Scientist: The target is a bacterial pyridoxamine 5'-phosphate oxidase family protein.

Target sequence: MEDLPVVSVLDRDECVDRLSAAPLARILVSVRCLPTALPARIRILNREKILIASTDTSILLAAQRHDVLTVQVDGVDEQDHTWSVVASGIAEVAAESEQMNDVLAGAPGFSGQLVSLPMSVVVGQRH

Starting minibinder sequence: SKELKKLVEVYRAQKKQLKDTAKELLKEDPDDELKSLLKEAKKAAKNFRKKVKDLEEDEDISDAAARNSLGAYILILERIAEVVRRRRQ

Folding the sequences together gives this model.
């Protein structure tokens, strides 16, 4: 007899929609060879990249080094199912034109450069 | 193709991070949960490499299987990260 949880795979559009609705995310970044989760505000551009704003220098340094970052968002939907979405890519300091796209520039306490993350991999699950 | 190269770049970076993390964690005699997750990650990595090889051998195959396999690998890495956080508390 088997009591396995049911897991649904979210397609890409569902993943992007949930990322778009989540102004706050967790950024997984390696600090001294250990994974660290840091909160950051995000915005999705053109359904293909994530702009990340954080006051933590670890995220900006990762972008300057072109490290891979992973963005994680999770929640509970109206049917009381938990869900999670992760997106990964090689981080860069955002281009100046992307920095001038302004919603994250108005975020409380933000005074730095934005990080750009192409969503080379996007996956999601719903439990 | 350019899309396949991007997937491989993400994989290689994630693999390097996992290797470094595992080295640090294995110094402390990992519990069964961590050992199981590391084995799952190795299996997922092998499956991804197989899907990449299939794509390199047959250009008519879509990259969906490789993309899904890399996604599964990344989800296992997320579970490992959560174990690391719990052990550091």
């Amino acid at each position: 007899m088997e009591d396995l949880p049911v897991v649904s795979v979210l397609d890409r559009d569902e993943c992007v929609d949930r990322l778009s609705a989540a102004p706050l995310a967790r950024i997984l970044v390696s600090v001294r060879c250990l994974p660290t989760a840091l909160p950051a505000r995000i915005r999705i551009l053109n359904r293909e990249k994530i702009l990340i704003a954080s006051t933590d220098t670890s995220i900006l340094l990762a972008a300057q080094r072109h490290d891979v970052l992973t963005v994680q968002v999770d929640g509970v939907d109206e049917q009381d199912h938990t869900w999670s979405v992760v997106a990964s890519g090689i981080a860069e300091v955002a281009a100046e034109s992307e920095q001038m796209n302004d919603v994250l520039a108005g975020a409380p306490g933000f005074s730095g450069q934005l990080v750009s993350l192409p969503m080379s991999v996007v996956v999601g699950q719903r439990h | 193709s350019k899309e396949l190269k991007k997937l491989v770049e993400v994989y290689r970076a994630q693999k390097k991070q996992l290797k470094d993390t595992a080295k640090e964690l294995l110094k402390e005699d990992p519990d069964d949960e961590l050992k199981s997750l590391l084995k799952e990650a190795k299996k997922a990595a092998k499956n991804f490499r197989k899907k990449v090889k299939d794509l390199e051998e047959d250009e008519d195959i879509s990259d969906a299987a490789a993309r899904n396999s890399l996604g599964a690998y990344i989800l296992i890495l997320e579970r490992i990260a959560e174990v690391v956080r719990r052990r550091r508390q």

Colleague: Every structure and outcome here is computed by prediction, with nothing measured in an assay.

Scientist: The first step is V84M, in the binder's third helix, where Val84 rests against the target's Pro35. What happens?

Colleague: Predicted affinity falls, and the binder cannot be placed reliably. Methionine's longer, more flexible chain may fit beside that proline less neatly than compact valine.

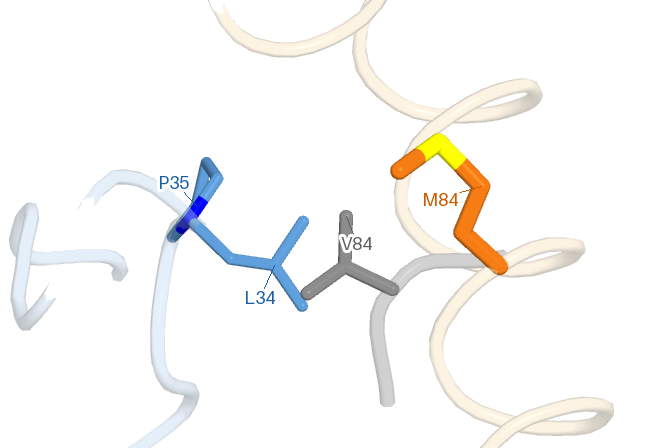
V84M near the target's Leu34 and Pro35, with the old side chain gray, the new one orange and target residues blue. Here and below, any dashes link polar atoms that lie close in one sampled model; some don't hold up in repeat predictions, and the text doesn't count them.

Scientist: What about Q17I+A81Q? Gln17, in the first helix, hydrogen-bonds to the backbone of the target's Val68, and Ala81, in the third, meets the target's Pro35.

Colleague: The pair is predicted to weaken binding and leaves the pose uncertain. Isoleucine cannot make that hydrogen bond, and glutamine may crowd the proline; either could be responsible.

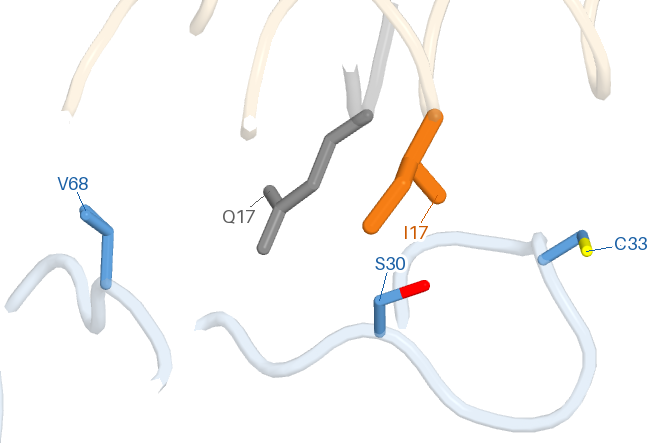
Q17I laid onto the earlier pose, with the target's Ser30, Cys33 and Val68.

Scientist: Next is L7W+R88F. Leu7 grazes the target's Ser120 and Val121, while Arg88, at the binder's far end, brushes the target's Leu34 and Pro35.

Colleague: It is a poorer predicted binder, with no dependable pose. Large rings may be awkward at these edges, though such light original contacts explain little.

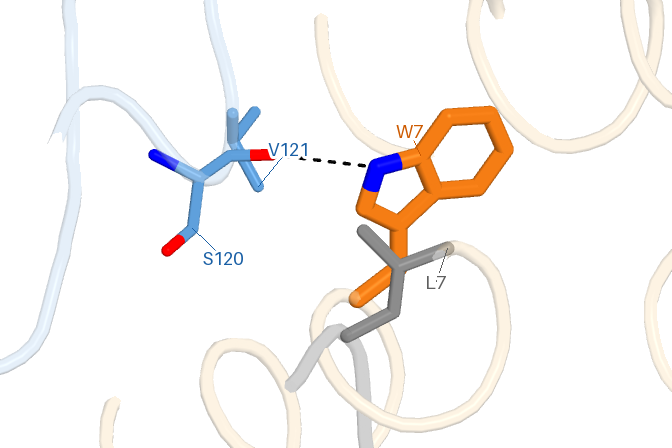
L7W beside the target's Ser120 and Val121.

Scientist: And L70Q+E78D, both in the third helix? Leu70 lies against the target's Val121, and Glu78 against its Leu28 and Val86.

Colleague: Predicted affinity falls sharply, and the binder's placement is unclear. Glutamine brings a polar group to a hydrophobic contact, while aspartate shortens the reach and keeps the charge. Both plausibly suit these nonpolar partners badly.

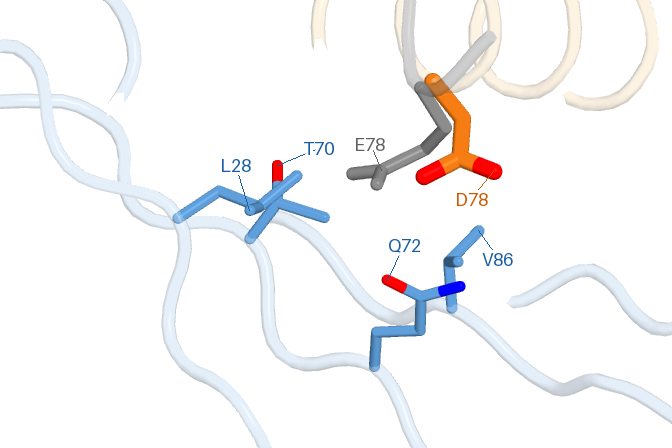
E78D laid onto the earlier pose, with the target's Leu28, Thr70, Gln72 and Val86.

Scientist: How does K6L+L7V fare? Both residues skim the target's Ser120, and Leu7 also its Val121.

Colleague: It scores below the running best, still the starting design, and gives no trustworthy pose. Valine favors helices less than leucine does, which might matter, but the contacts offer no clear explanation.

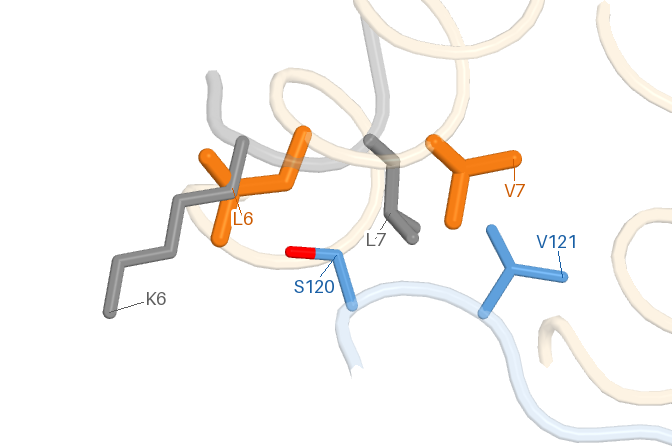
K6L+L7V near the target's Ser120 and Val121.

Scientist: Now E78L+R88K. Glu78 sits against the target's Leu28 and Val86, and Arg88 lightly meets its Leu34 and Pro35.

Colleague: Predicted affinity is about unchanged, so neither change is kept. Leu78 holds the same partners, and Lys88 just brushes the target's Leu34. The pose shifts, with the binder's Lys6 and Leu7 gaining contacts while its Glu9, Ala13 and Gln14 lose some, so gains and losses may cancel.

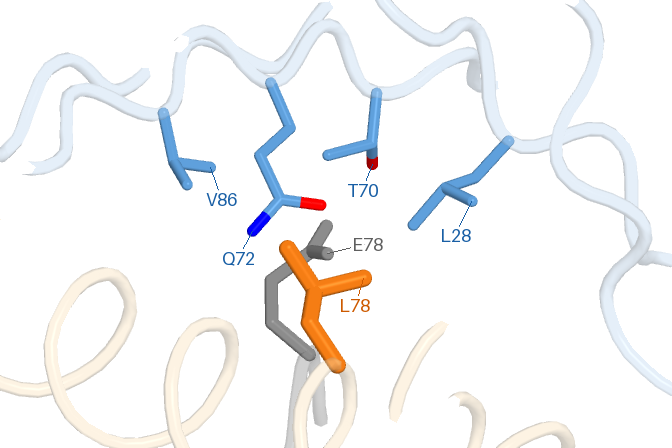
E78L among the target's Leu28, Thr70, Gln72 and Val86.

Scientist: What about L75W+E78L? Leu75 contacts the target's Val86, Val123 and Gln125, next to Glu78 on the target's Leu28 and Val86.

Colleague: This is a better predicted binder and becomes the running best. Trp75 lies against the target's Ser84 and Val86, and Leu78 keeps the glutamate's partners. The binder's Val10 gains contact with the target's Ser88 and Val121, and its Gln14 hydrogen-bonds to that serine. A broad ring beside a leucine probably covers these largely nonpolar strands well, though neither change is isolated.

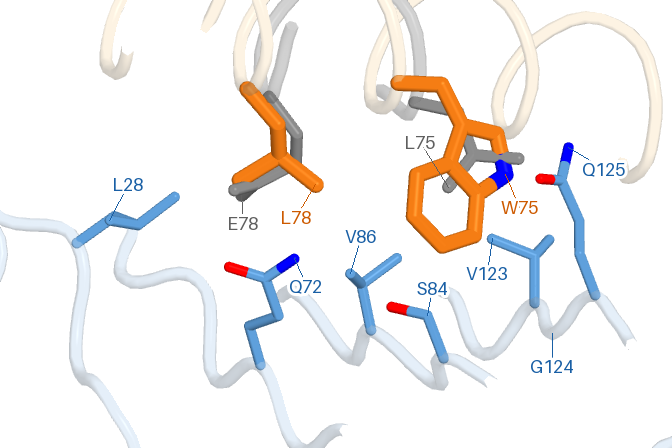
L75W+E78L with the target's Leu28, Gln72, Ser84, Val86, Val123, Gly124 and Gln125.

Scientist: The next change is R67E, early in the third helix, where Arg67 only grazes the target's Val123.

Colleague: Predicted affinity rises, and Glu67 is carried forward. It hydrogen-bonds to the backbone of the target's Val122, although the binder's Val10 and Gln14 lose the target's Ser88. A carboxylate can accept a hydrogen bond from a backbone amide, and negative charge probably suits the nearby target Arg12 better than another arginine does.

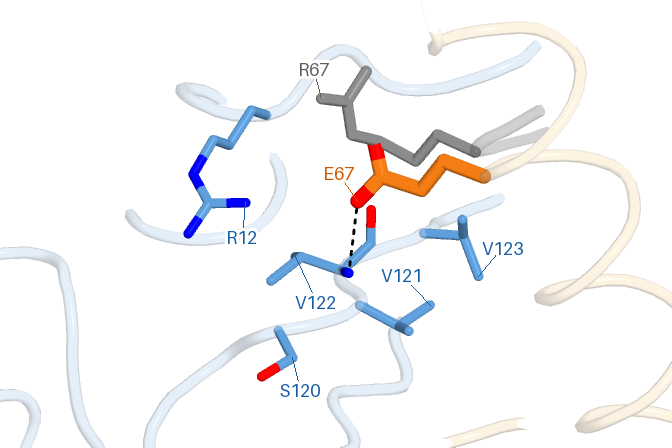
R67E with the target's Arg12, Ser120, Val121, Val122 and Val123.

Scientist: And L25K? Leu25, late in the first helix, makes faint contact with the target's Leu34.

Colleague: It is expected to be a stronger binder, so Lys25 joins the running best. The lysine lies along the target's Cys33 and Leu34, and contact with that cysteine passes from the binder's Asp20 to its Glu24, among other small rearrangements. Lysine's long carbon chain can probably cover this edge while its charge stays in water.

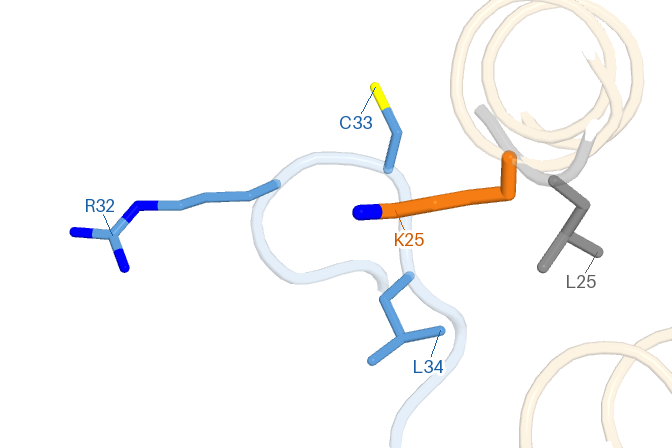
L25K beside the target's Arg32, Cys33 and Leu34.

Scientist: What does A13F do? Ala13, in the first helix, sits against the target's Val68.

Colleague: It scores far below the running best. Phe13 finds no lasting contact, and the binder's Gln17 loses both its packing and its backbone hydrogen bond with the target's Val68, which the binder's Val10 now meets. The ring is probably too large for the alanine's space and displaces the helix.

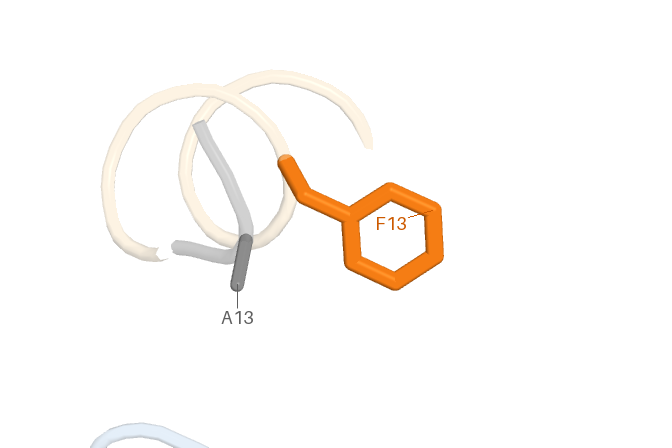
A13F, with the old binder laid onto the new pose and no target residue close enough to be drawn.

Scientist: Then K25L+L78E, restoring two starting residues. Lys25 contacts the target's Cys33 and Leu34, and Leu78 its Leu28.

Colleague: That is a much poorer predicted binder. Leu25 touches only the target's Leu34, and Glu78 meets its Gln72 in place of Leu28, while the binder's Asp20 and Glu24 pick up contacts. Losing the lysine probably costs something, given the previous comparison with leucine. So may losing the hydrophobic contact at position 78, but its share is unknown.

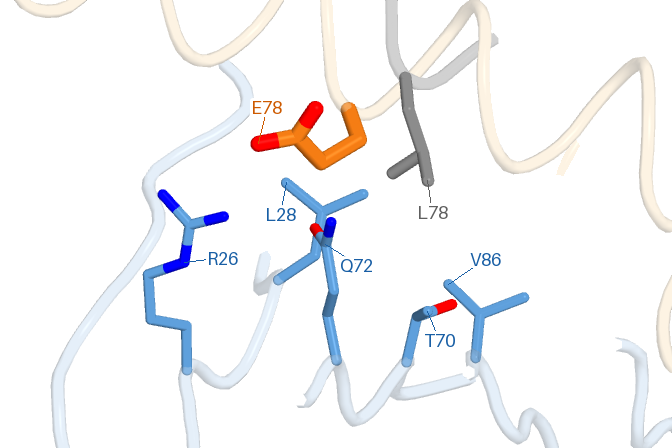
L78E with the target's Arg26, Leu28, Thr70, Gln72 and Val86.

Scientist: How about G71S+R85K, in the third helix? Gly71 skims the target's Val121 and Val123. Arg85 leans on the target's Pro35 and hydrogen-bonds to its backbone.

Colleague: The pair is predicted to weaken binding greatly, and no reliable pose emerges. Serine may crowd a close approach, or lysine may fail to reproduce arginine's hydrogen bond despite sharing its charge.

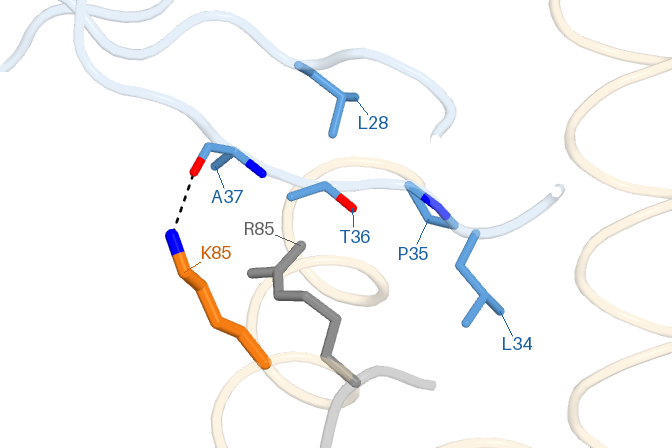
R85K with the target's Leu28, Leu34, Pro35, Thr36 and Ala37.

Scientist: Next comes V84L, with Val84 still against the target's Pro35.

Colleague: Predicted affinity falls steeply, and the pose is in doubt. Leucine and methionine are both hydrophobic and both larger than valine, which suggests that space is the limit here.

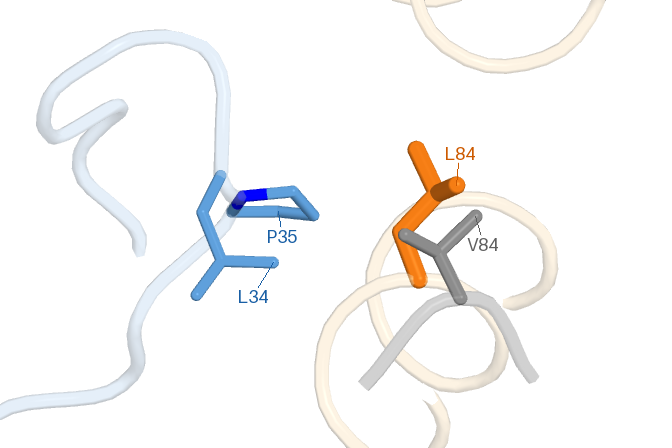
V84L laid onto the earlier pose, with the target's Leu34 and Pro35.

Scientist: And A13V+E67L? Ala13 meets the target's Val68. In the running best, Glu67 forms a salt bridge with the target's Arg12, touches its Val121 and hydrogen-bonds to its Val122 backbone.

Colleague: It is expected to be a far weaker binder, with uncertain placement. Leucine can make neither polar interaction, and valine adds bulk where phenylalanine fared badly. Either could account for the loss.

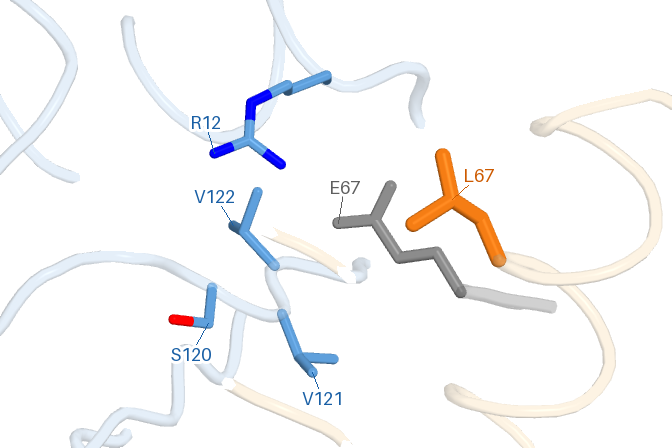
E67L laid onto the earlier pose, with the target's Arg12, Ser120, Val121 and Val122.

Scientist: What about S62T? Ser62 is in a binder loop and has no persistent target contact.

Colleague: It scores well below the running best, by a large margin. Thr62 also stays clear of the target, yet the binder's Val10 loses the target's Gly89, and Lys25 loses the target's Leu34. An effect on the loop's shape is possible, but the contacts don't establish a cause.

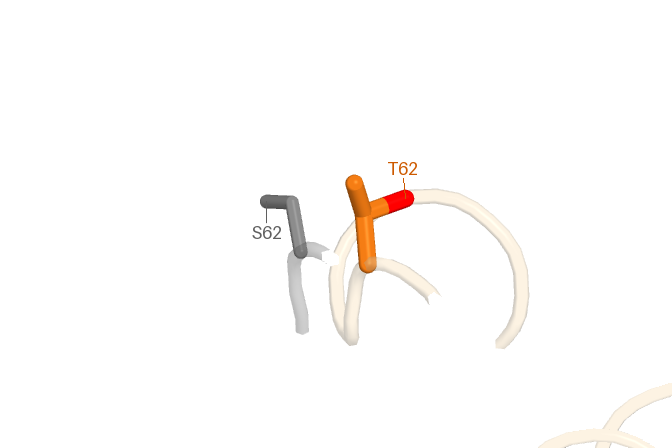
S62T, with no target residue close enough to be drawn.

Scientist: Now E24T+E67Y. Glu24 rests on the target's Cys33, while Glu67 engages the target's Arg12, Val121 and Val122.

Colleague: Predicted affinity falls a long way, and the binder cannot be positioned with confidence. Tyrosine removes the charge behind the salt bridge, as leucine did, though the shorter threonine may also miss the cysteine.

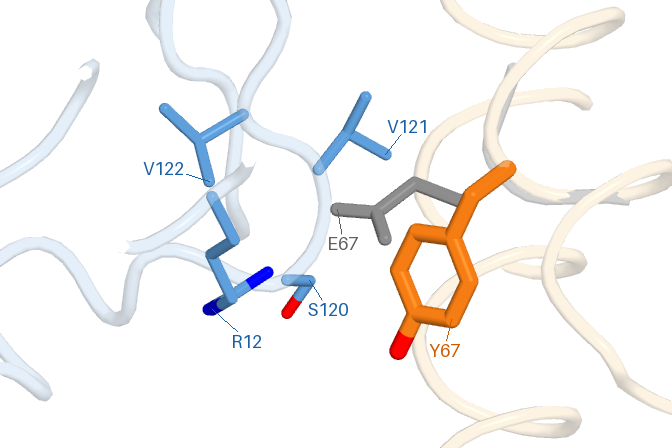
E67Y laid onto the earlier pose, with the target's Arg12, Ser120, Val121 and Val122.

Scientist: And W75F+R85Q? Trp75 now spans the target's Ser84, Val86, Val123 and Gln125, and Arg85 packs and hydrogen-bonds at the target's Pro35.

Colleague: It scores about level with the running best, which stays. Phe75 keeps those partners except Val123. Gln85 retains the backbone hydrogen bond and now rests on the target's Thr36, while the binder's Leu7, Gln17 and Ile74 gain contacts. An aromatic ring and a suitable hydrogen-bond donor seem sufficient, at least together.

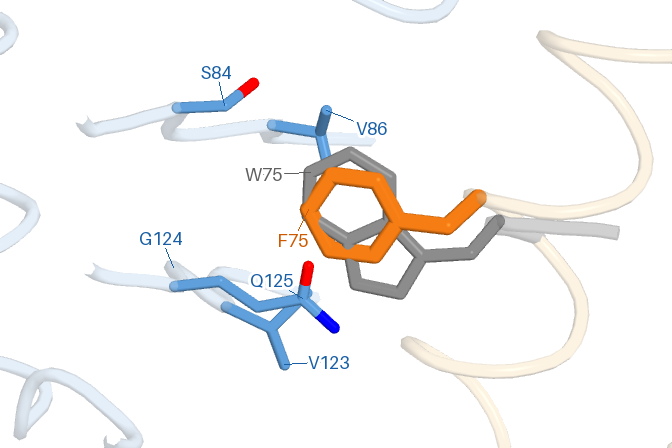
W75F with the target's Ser84, Val86, Val123, Gly124 and Gln125.

Scientist: Which design is best overall?

Colleague: The one carrying L25K+R67E+L75W+E78L. It is a far better predicted binder than the start, and its interface is modelled with confidence.

Final sequence: SKELKKLVEVYRAQKKQLKDTAKEKLKEDPDDELKSLLKEAKKAAKNFRKKVKDLEEDEDISDAAAENSLGAYIWILLRIAEVVRRRRQ

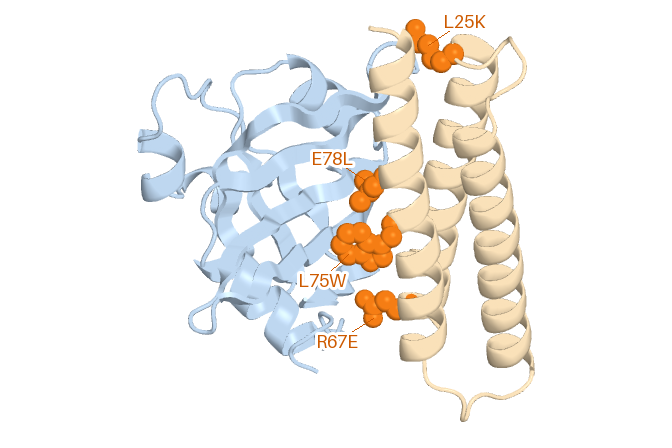
The final complex, with the target pale blue, the binder pale orange and side chains that differ from the start as orange spheres.

Scientist: So what does this target want from a binder?

Colleague: The predictions favor hydrophobic cover from the third helix: Leu70 and Ile74 on the target's Val121, Leu78 on its Leu28, and an aromatic residue at binder position 75 across its Ser84, Val86 and Gln125. Beside that patch they favor glutamate at binder position 67, pairing with the target's Arg12 and the Val122 backbone.

Around the target's Pro35, they favor the compact binder residues Ala81 and Val84, with arginine or possibly glutamine at 85 to reach the backbone. In the first helix, Glu9 and Val10 meet the target's strand from Ser88 to Ile90, while a small Ala13, with Gln14 and a hydrogen-bonding Gln17, holds the target's Val68. Thr21, Glu24 and the long Lys25 meet the target's Cys33 and Leu34 edge.

The clearest things to avoid are extra bulk at binder positions 13 and 84, and threonine in place of the loop's Ser62. Paired changes also caution, less firmly, against removing the charge at 67 or placing polar side chains at 70 and 78.